Engineer: One leucine on a target helix lies between the first and third helices of our minibinder. The target is a nucleoplasmin-like domain-containing protein from Tritrichomonas foetus.

Target sequence: MESEIWGIKILHGSQSKVPIQDNVYTQLTNVCLGEISGQEPTFVKATIETIQIEKLNESTGEAPVEKSSMILGVLTPNKVEQIQINQQYSPLNTVSIEASGPNDVYVSGNYIDISDDDEEEEEEEECAEESMDEQQLTKRLMAVVSKNSEEGDE

Starting binder: NIDEMIDIFYNTMKAVVRQRLGSRFFYRSRLRVLRRIKRRLRERVLRAKANGEGIEEILKIFRRFYRAVNGLIDQLLRFRRERRRRRRQ

Predicted complex (target, then binder):
């Protein structure tokens, strides 16, 4: 799939969610003024929530969700009316963008396919192994235990 | 042996994640997470063995980690469903 373009309009004084999709990176590339209602600056702020999957708590089975925010840019009529940005988000993110100021804002970007065929961790997926439920796993592990592993068997 | 048990666990988790999340969903990130879980599991199992804990206690550790991975999958699936529902509205 080639990169697909997306865009959202954010009404002044409000917020909208970036349309993050499964199985793709969502890239934000541009922020620009929409309809001009006032001459004051409009601040464009992103609030990002991320599931921190690498911090999975083995006792609870949940990963923490961290929240952060950043200013993507400041847009001012007749001065700075658009800004090129380079923000990339994944399906682990929820992103909301707020326009604080008198003017509407458009945010746009594209989707980038997450290639599962990249070679970096090329344990080929031909291993079409069936998943096991917990009981099946336990039985499999018990079989390994029963099989006298070497001479240190105790 | 412990290494064989951990390999069985790891391969099982790869299959469970692939089945429940799909082959492309967070592929690189999920492998990185699963390798980290594998390392933590090994450390916990070796510590339990060094403390003289028996096989039943060791199997409890494996089951806890299995449930943790499935809990993460459940969390990710809830996150995905919330995005899809909002998009259709």
């Amino acid at each position: 799939m080639e990169s697909e373009i997306w865009g959202i309009k954010i009404l002044h004084g409000s917020q909208s969610k970036v349309p993050i999709q499964d199985n793709v990176y969502t890239q934000l590339t541009n922020v620009c003024l929409g309809e001009i209602s006032g001459q004051e600056p409009t601040f464009v702020k992103a609030t990002i929530e991320t599931i921190q999957i690498e911090k999975l708590n083995e006792s609870t089975g949940e990963a923490p969700v961290e929240k952060s925010s950043m200013i993507l840019g400041v847009l001012t009529p007749n001065k700075v009316e658009q800004i090129q940005i380079n923000q990339q988000y994944s399906p682990l993110n929820t992103v909301s963008i707020e326009a604080s100021g008198p003017n509407d804002v458009y945010v746009s970007g594209n989707y980038i396919d997450i290639s599962d065929d990249d070679e970096e961790e090329e344990e080929e997926e031909e291993c079409a192994e069936e998943s096991m439920d917990e009981q099946q796993l336990t039985k499999r592990l018990m079989a390994v235990v029963s099989k006298n592993s070497e001479e240190g068997d105790e | 042996n412990i290494d064989e048990m951990i390999d069985i666990f790891y391969n099982t988790m790869k299959a469970v994640v692939r089945q429940r999340l799909g082959s492309r969903f967070f592929y690189r990130s999920r492998l990185r997470v699963l390798r980290r879980i594998k390392r933590r599991l090994r450390e916990r199992v070796l510590r339990a063995k060094a403390n003289g804990e028996g096989i039943e206690e060791i199997l409890k550790i494996f089951r806890r980690f299995y449930r943790a991975v499935n809990g993460l999958i459940d969390q990710l699936l809830r996150f995905r469903r919330e995005r899809r529902r909002r998009r259709r509205q």

Analyst: That is target Leu141. All structures here are computed rather than measured, as is every verdict on whether binding rises, falls or holds. Each round mutates the binder and is compared with the baseline, the best design so far.

Engineer: Up, down or flat: binding after p.Val16Tyr and p.Phe26Ser?

Analyst: Down, by prediction. In the binder's first helix, Val16 rests against target Ser131, which tyrosine only grazes. In the following loop, Phe26 covers target Ser90, Pro91 and Leu92, while serine keeps only Leu92. Losing that hydrophobic cover may hurt, but either mutation could be responsible.

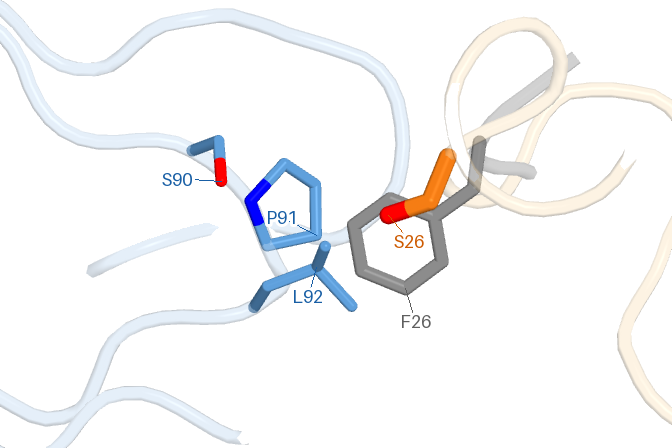
p.Phe26Ser beside target Ser90, Pro91 and Leu92, with the old side chain gray, the new one orange and target residues blue. Only one of the repeated predictions is pictured each time, with dashes for its possible hydrogen bonds; the text goes by what most predictions agree on, which may be fewer bonds.

Engineer: How would you classify the effect of p.Gln19Met with p.Ser23Ala?

Analyst: Predicted binding is decreased. Gln19, in the first helix, hydrogen-bonds to target Ser131, whereas methionine finds no stable partner. Loop position 23 only skims the target before and after. The lost bond is a plausible cause, though untested alone.

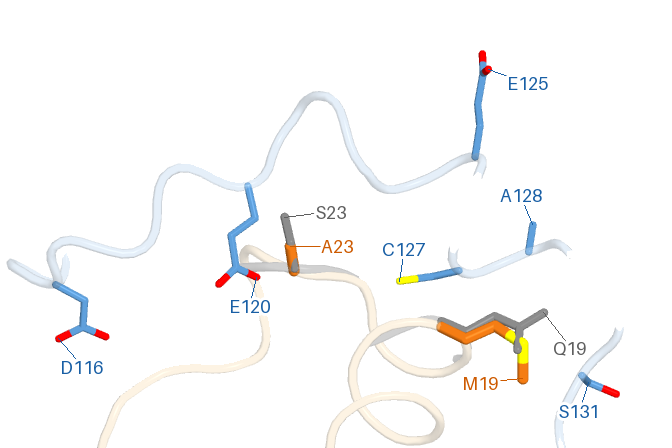
p.Gln19Met and p.Ser23Ala, with target residues including Asp116 and Ser131.

Engineer: Would you expect p.Ala68Met to destabilise the complex?

Analyst: Yes, it is likely destabilised. Ala68, in the third helix, sits against target Glu58, and methionine also reaches Leu56. Despite the added contact, a long side chain may crowd this target loop.

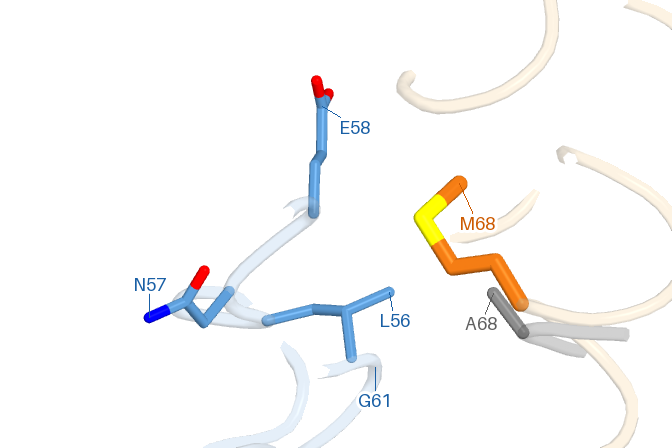
p.Ala68Met beside target Leu56, Asn57, Glu58 and Gly61.

Engineer: Is binding preserved with p.Phe26Val and p.Ala68Asp?

Analyst: No, it is predicted to fall sharply. Valine keeps only target Pro91 from the patch under Phe26. Aspartate touches target Leu56 instead of Glu58 and brings negative charge to an acidic loop. Both could contribute.

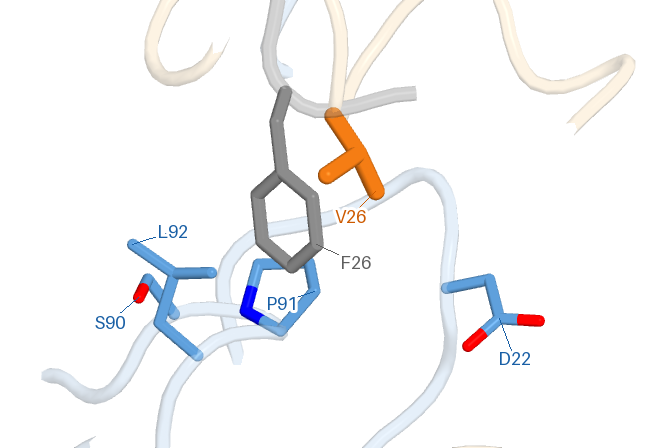
p.Phe26Val with target Asp22, Ser90, Pro91 and Leu92.

Engineer: Up, down or flat after p.Leu72Phe?

Analyst: Far down, in the prediction. Leu72, in the third helix, nestles against target Ile53 and Leu56, with a backbone hydrogen bond to Gly61. Phenylalanine retains these and adds Ala63, but binder Gln75 loses target Ile51. I infer that the ring fits poorly here.

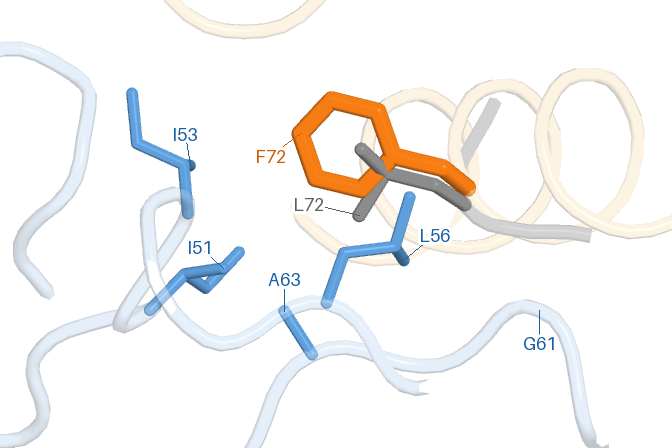
p.Leu72Phe among target Ile51, Ile53, Leu56, Gly61 and Ala63.

Engineer: How would you classify p.Phe79Ser?

Analyst: Predicted binding is increased, and this becomes the baseline. Phe79, further along the third helix, lies against target Ile51, Leu92, Asn93 and Thr94. Serine merely brushes Ile51, Pro91 and Thr94. The contacts don't explain the gain, though removing bulk might let the helix settle better.

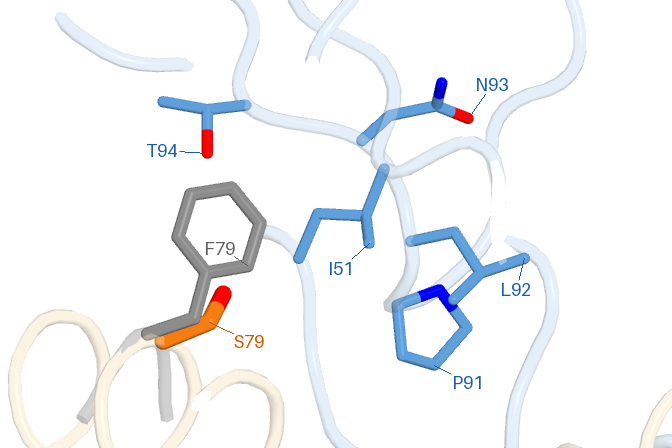
p.Phe79Ser with target Ile51, Pro91, Leu92, Asn93 and Thr94.

Engineer: Would p.Thr12Phe with p.Ala68Met destabilise the complex?

Analyst: Yes, the predicted loss is large. Thr12, in the first helix, touches target Met132, and phenylalanine extends to Gln136, Leu137 and Arg140. Met68 adds target Leu56 and Gly61 to Glu58. The binder shifts position, and its Gln19 loses the bond to target Ser131. This pair alone cannot show which mutation is responsible.

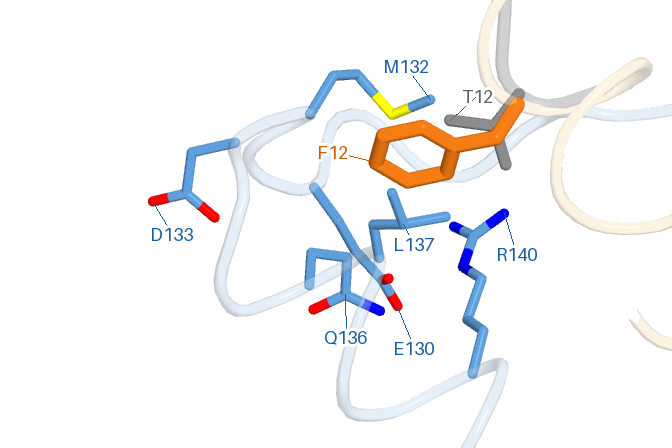
p.Thr12Phe with target residues including Met132, Gln136, Leu137 and Arg140.

Engineer: Is binding preserved with p.Ala68Met alone on this baseline?

Analyst: No, it is predicted to be reduced. Methionine again spreads from target Glu58 to Leu56 and Gly61. Nearby, binder Phe65 loses target Glu58, and binder Tyr66 loses a hydrogen bond to the backbone of target Glu134. That fits the crowding idea.

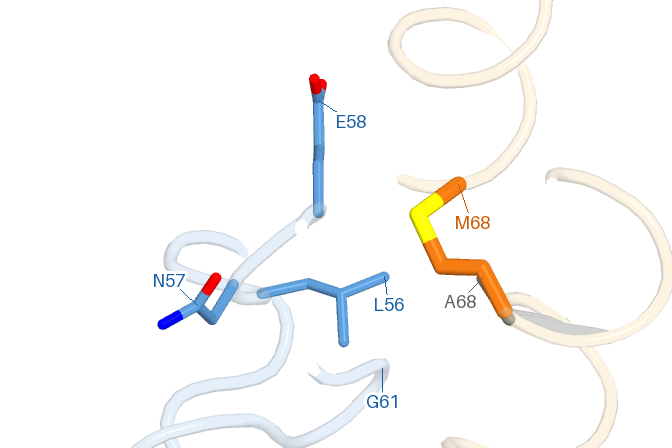
p.Ala68Met against target Leu56, Asn57, Glu58 and Gly61.

Engineer: Up, down or flat after p.Ile55Val?

Analyst: Flat, as computed, so the baseline stays. Both side chains meet target Val145 from the start of the third helix. The shorter one apparently suffices for that hydrophobic contact.

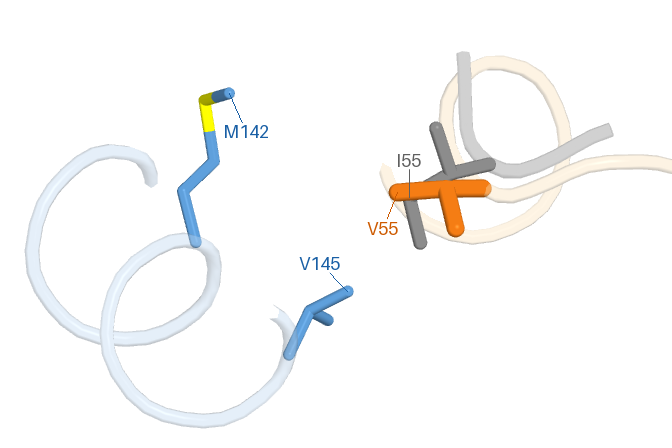
p.Ile55Val near target Met142 and Val145.

Engineer: How would you classify p.Phe62Arg with p.Arg63Tyr?

Analyst: Predicted binding is greatly decreased. In the third helix, Phe62 presses on target Leu141 and Arg63 on target Glu134, and neither replacement holds a steady contact. The binder moves, and its Met5 loses target Leu141 and Val144. Putting charge on a hydrophobic patch and removing it beside a glutamate could both be costly.

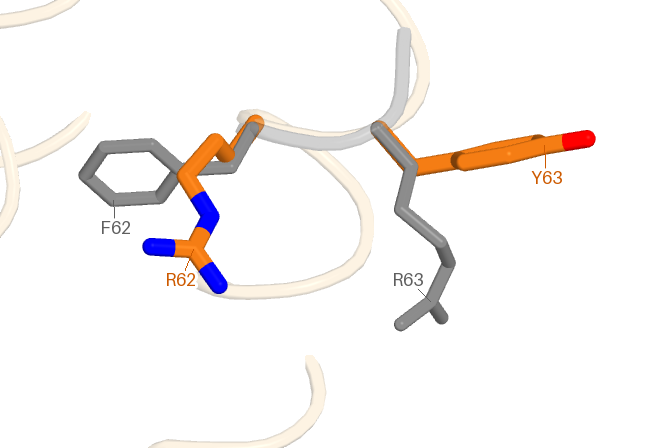
p.Phe62Arg and p.Arg63Tyr, with the old binder overlaid on the new pose and no target residue near enough to draw.

Engineer: Would p.Ser23Pro with p.Phe25Tyr destabilise the complex?

Analyst: No, stability likely stays the same, and the baseline stands. Position 23 has no lasting contact either way. Phe25 touches target Pro91 and makes a backbone hydrogen bond to target Asn23. Tyrosine loses both, suggesting these loop contacts are dispensable.

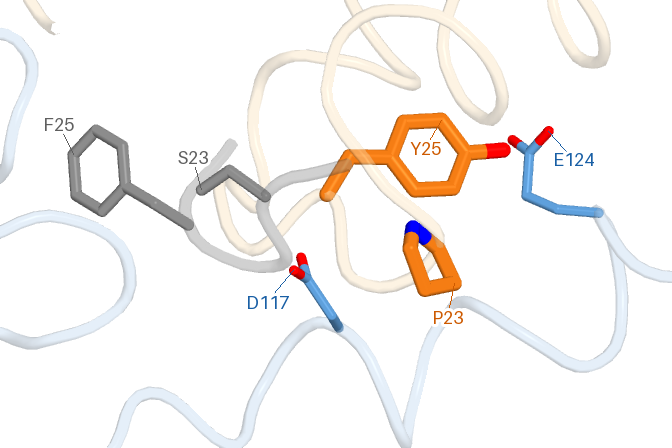
p.Ser23Pro and p.Phe25Tyr with target Asp117 and Glu124, the old binder overlaid on the new pose.

Engineer: Is binding preserved with p.Thr12Phe and p.Arg87Ala?

Analyst: Preserved and improved, by prediction, so both join p.Phe79Ser in the baseline. Phe12 again reaches beyond target Met132 to Gln136, Leu137 and Arg140. Binder Phe9 gains target Leu137 and binder Val16 gains target Met132, although the Ser131 bond goes. Near the binder's end, alanine gives up Arg87's contact with target Gln21. A broader hydrophobic face may explain the gain, but neither mutation is isolated. The earlier loss with Phe12 may therefore have depended on Met68.

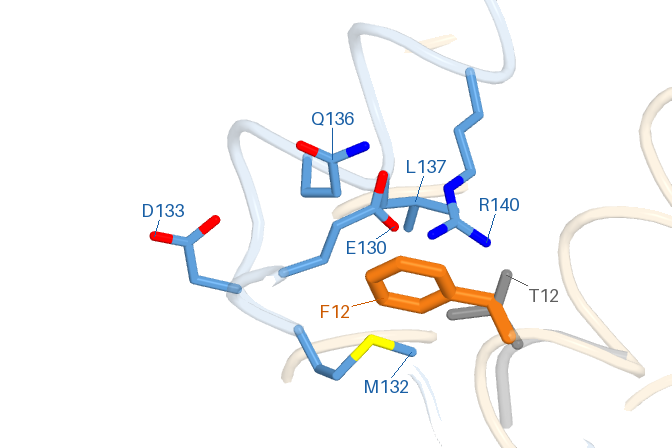
p.Thr12Phe beside target residues including Met132, Gln136, Leu137 and Arg140.

Engineer: Up, down or flat after p.Phe25Tyr and p.Ala68Met?

Analyst: Steeply down, as modelled. Tyrosine keeps Phe25's contact with target Pro91. Met68 adds target Leu56 and Gly61, while binder Ile37 and Phe65 both lose target Glu58. Methionine is the likelier cause, given its effect alone, but tyrosine may contribute.

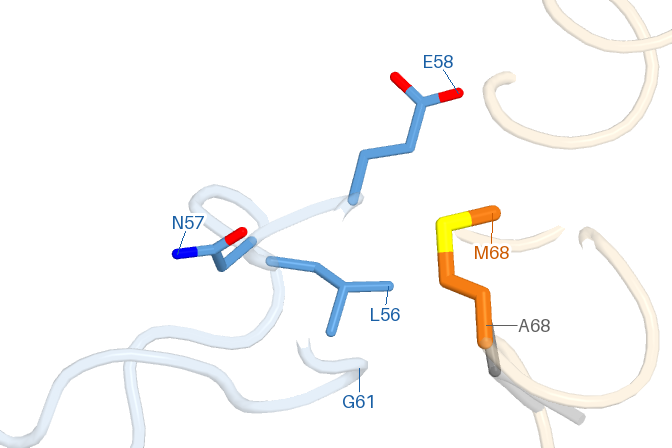
p.Ala68Met next to target Leu56, Asn57, Glu58 and Gly61.

Engineer: How would you classify p.Ile8Val with p.Gly71Asn?

Analyst: Predicted binding is decreased. In the first helix, Ile8 touches target Leu141 and Val144, and valine trades Val144 for Arg140. In the third, Gly71 grazes target Gly61, while asparagine leans on it and hydrogen-bonds to the Thr60 backbone. Binder Ile37 loses target Glu58. Thinner hydrophobic packing or crowding of the loop could each explain the drop.

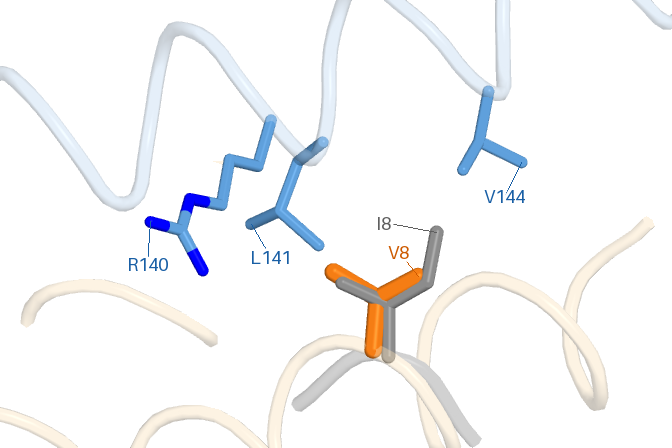
p.Ile8Val with target Arg140, Leu141 and Val144.

Engineer: Would p.Ser23Pro alone destabilise the complex?

Analyst: No, predicted stability is about the same, so it isn't adopted. Neither residue engages the target steadily, and the loop seems to accommodate proline.

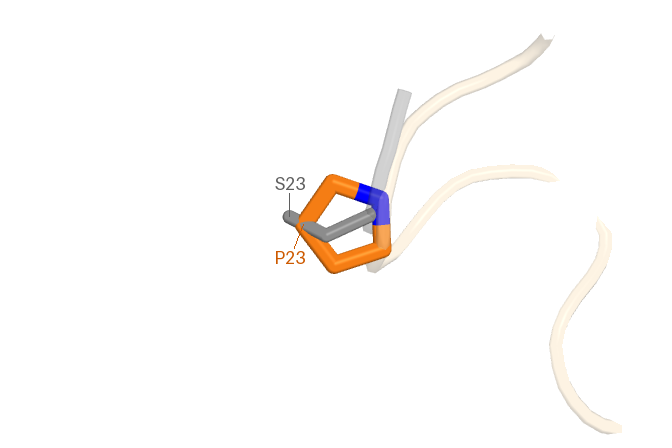
p.Ser23Pro, with no target residue near enough to draw.

Engineer: Is binding preserved with p.Ser79Val?

Analyst: Yes, essentially preserved in the prediction, and serine stays. Both only brush target Ile51 and Pro91. Since valine does as well, small size probably matters more than the hydroxyl.

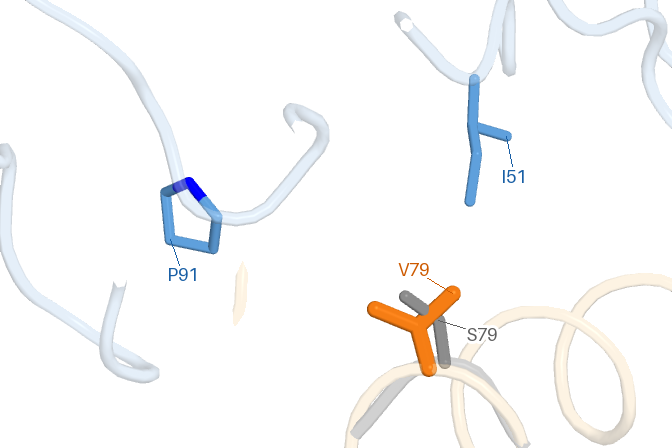
p.Ser79Val near target Ile51 and Pro91.

Engineer: Up, down or flat after p.Ala15Gly and p.Ser29Gln?

Analyst: Flat, by prediction, leaving the baseline unchanged. In the first helix, Ala15 skims target Glu124 and Met132, and glycine only Met132. In the second, Ser29 grazes target Ile53, and glutamine adds faint contact with Glu54 and Leu92. Binder Arg32 gains a salt bridge to target Glu54, with no evident net benefit.

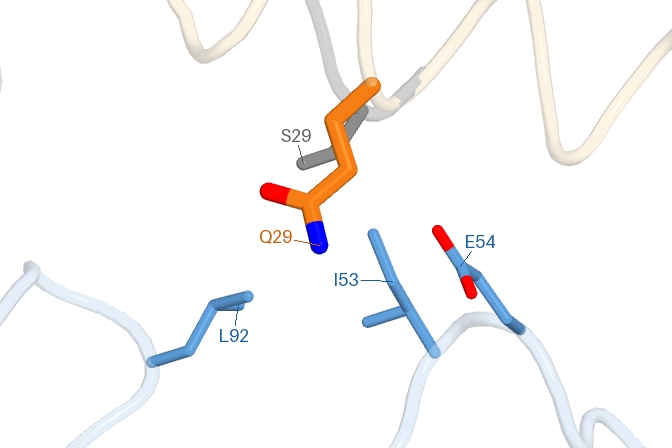
p.Ser29Gln with target Ile53, Glu54 and Leu92.

Engineer: Which design is best overall?

Analyst: The one carrying p.Thr12Phe, p.Phe79Ser and p.Arg87Ala. It is predicted to bind better than the start, with a confidently modelled interface.

Best binder: NIDEMIDIFYNFMKAVVRQRLGSRFFYRSRLRVLRRIKRRLRERVLRAKANGEGIEEILKIFRRFYRAVNGLIDQLLRSRRERRRRARQ

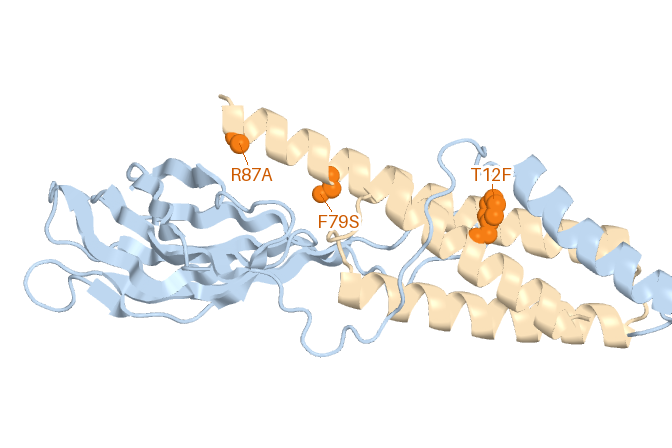
The whole final complex, with the target pale blue, the binder pale orange and side chains that differ from the start as orange spheres.

Engineer: What does this target want from a binder?

Analyst: The predictions favor hydrophobic side chains along the target helix bearing Leu137, Leu141, Val144 and Val145. Binder Met5, Ile8, Phe9, Leu59 and Phe62 supply them, with isoleucine or valine at 55 and Phe12, whose gain comes paired with Ala87. Elsewhere, binder Phe26 covers target Pro91 and Leu92, and binder Leu72 fits target Ile53 and Leu56.

The modelled interface also pairs arginines with acids: binder Arg40 with target Glu58, binder Arg63 and Arg67 with target Glu134, and binder Arg83 and Arg84 with target Asp22.

The predictions favor small residues at binder positions 68 and 79, and disfavor methionine at 68 and phenylalanine at 72 or 79, however many contacts those make. Shrinking Phe26, or placing aspartate at 68 or arginine at 62, also looks unfavorable, though each is seen only in combination.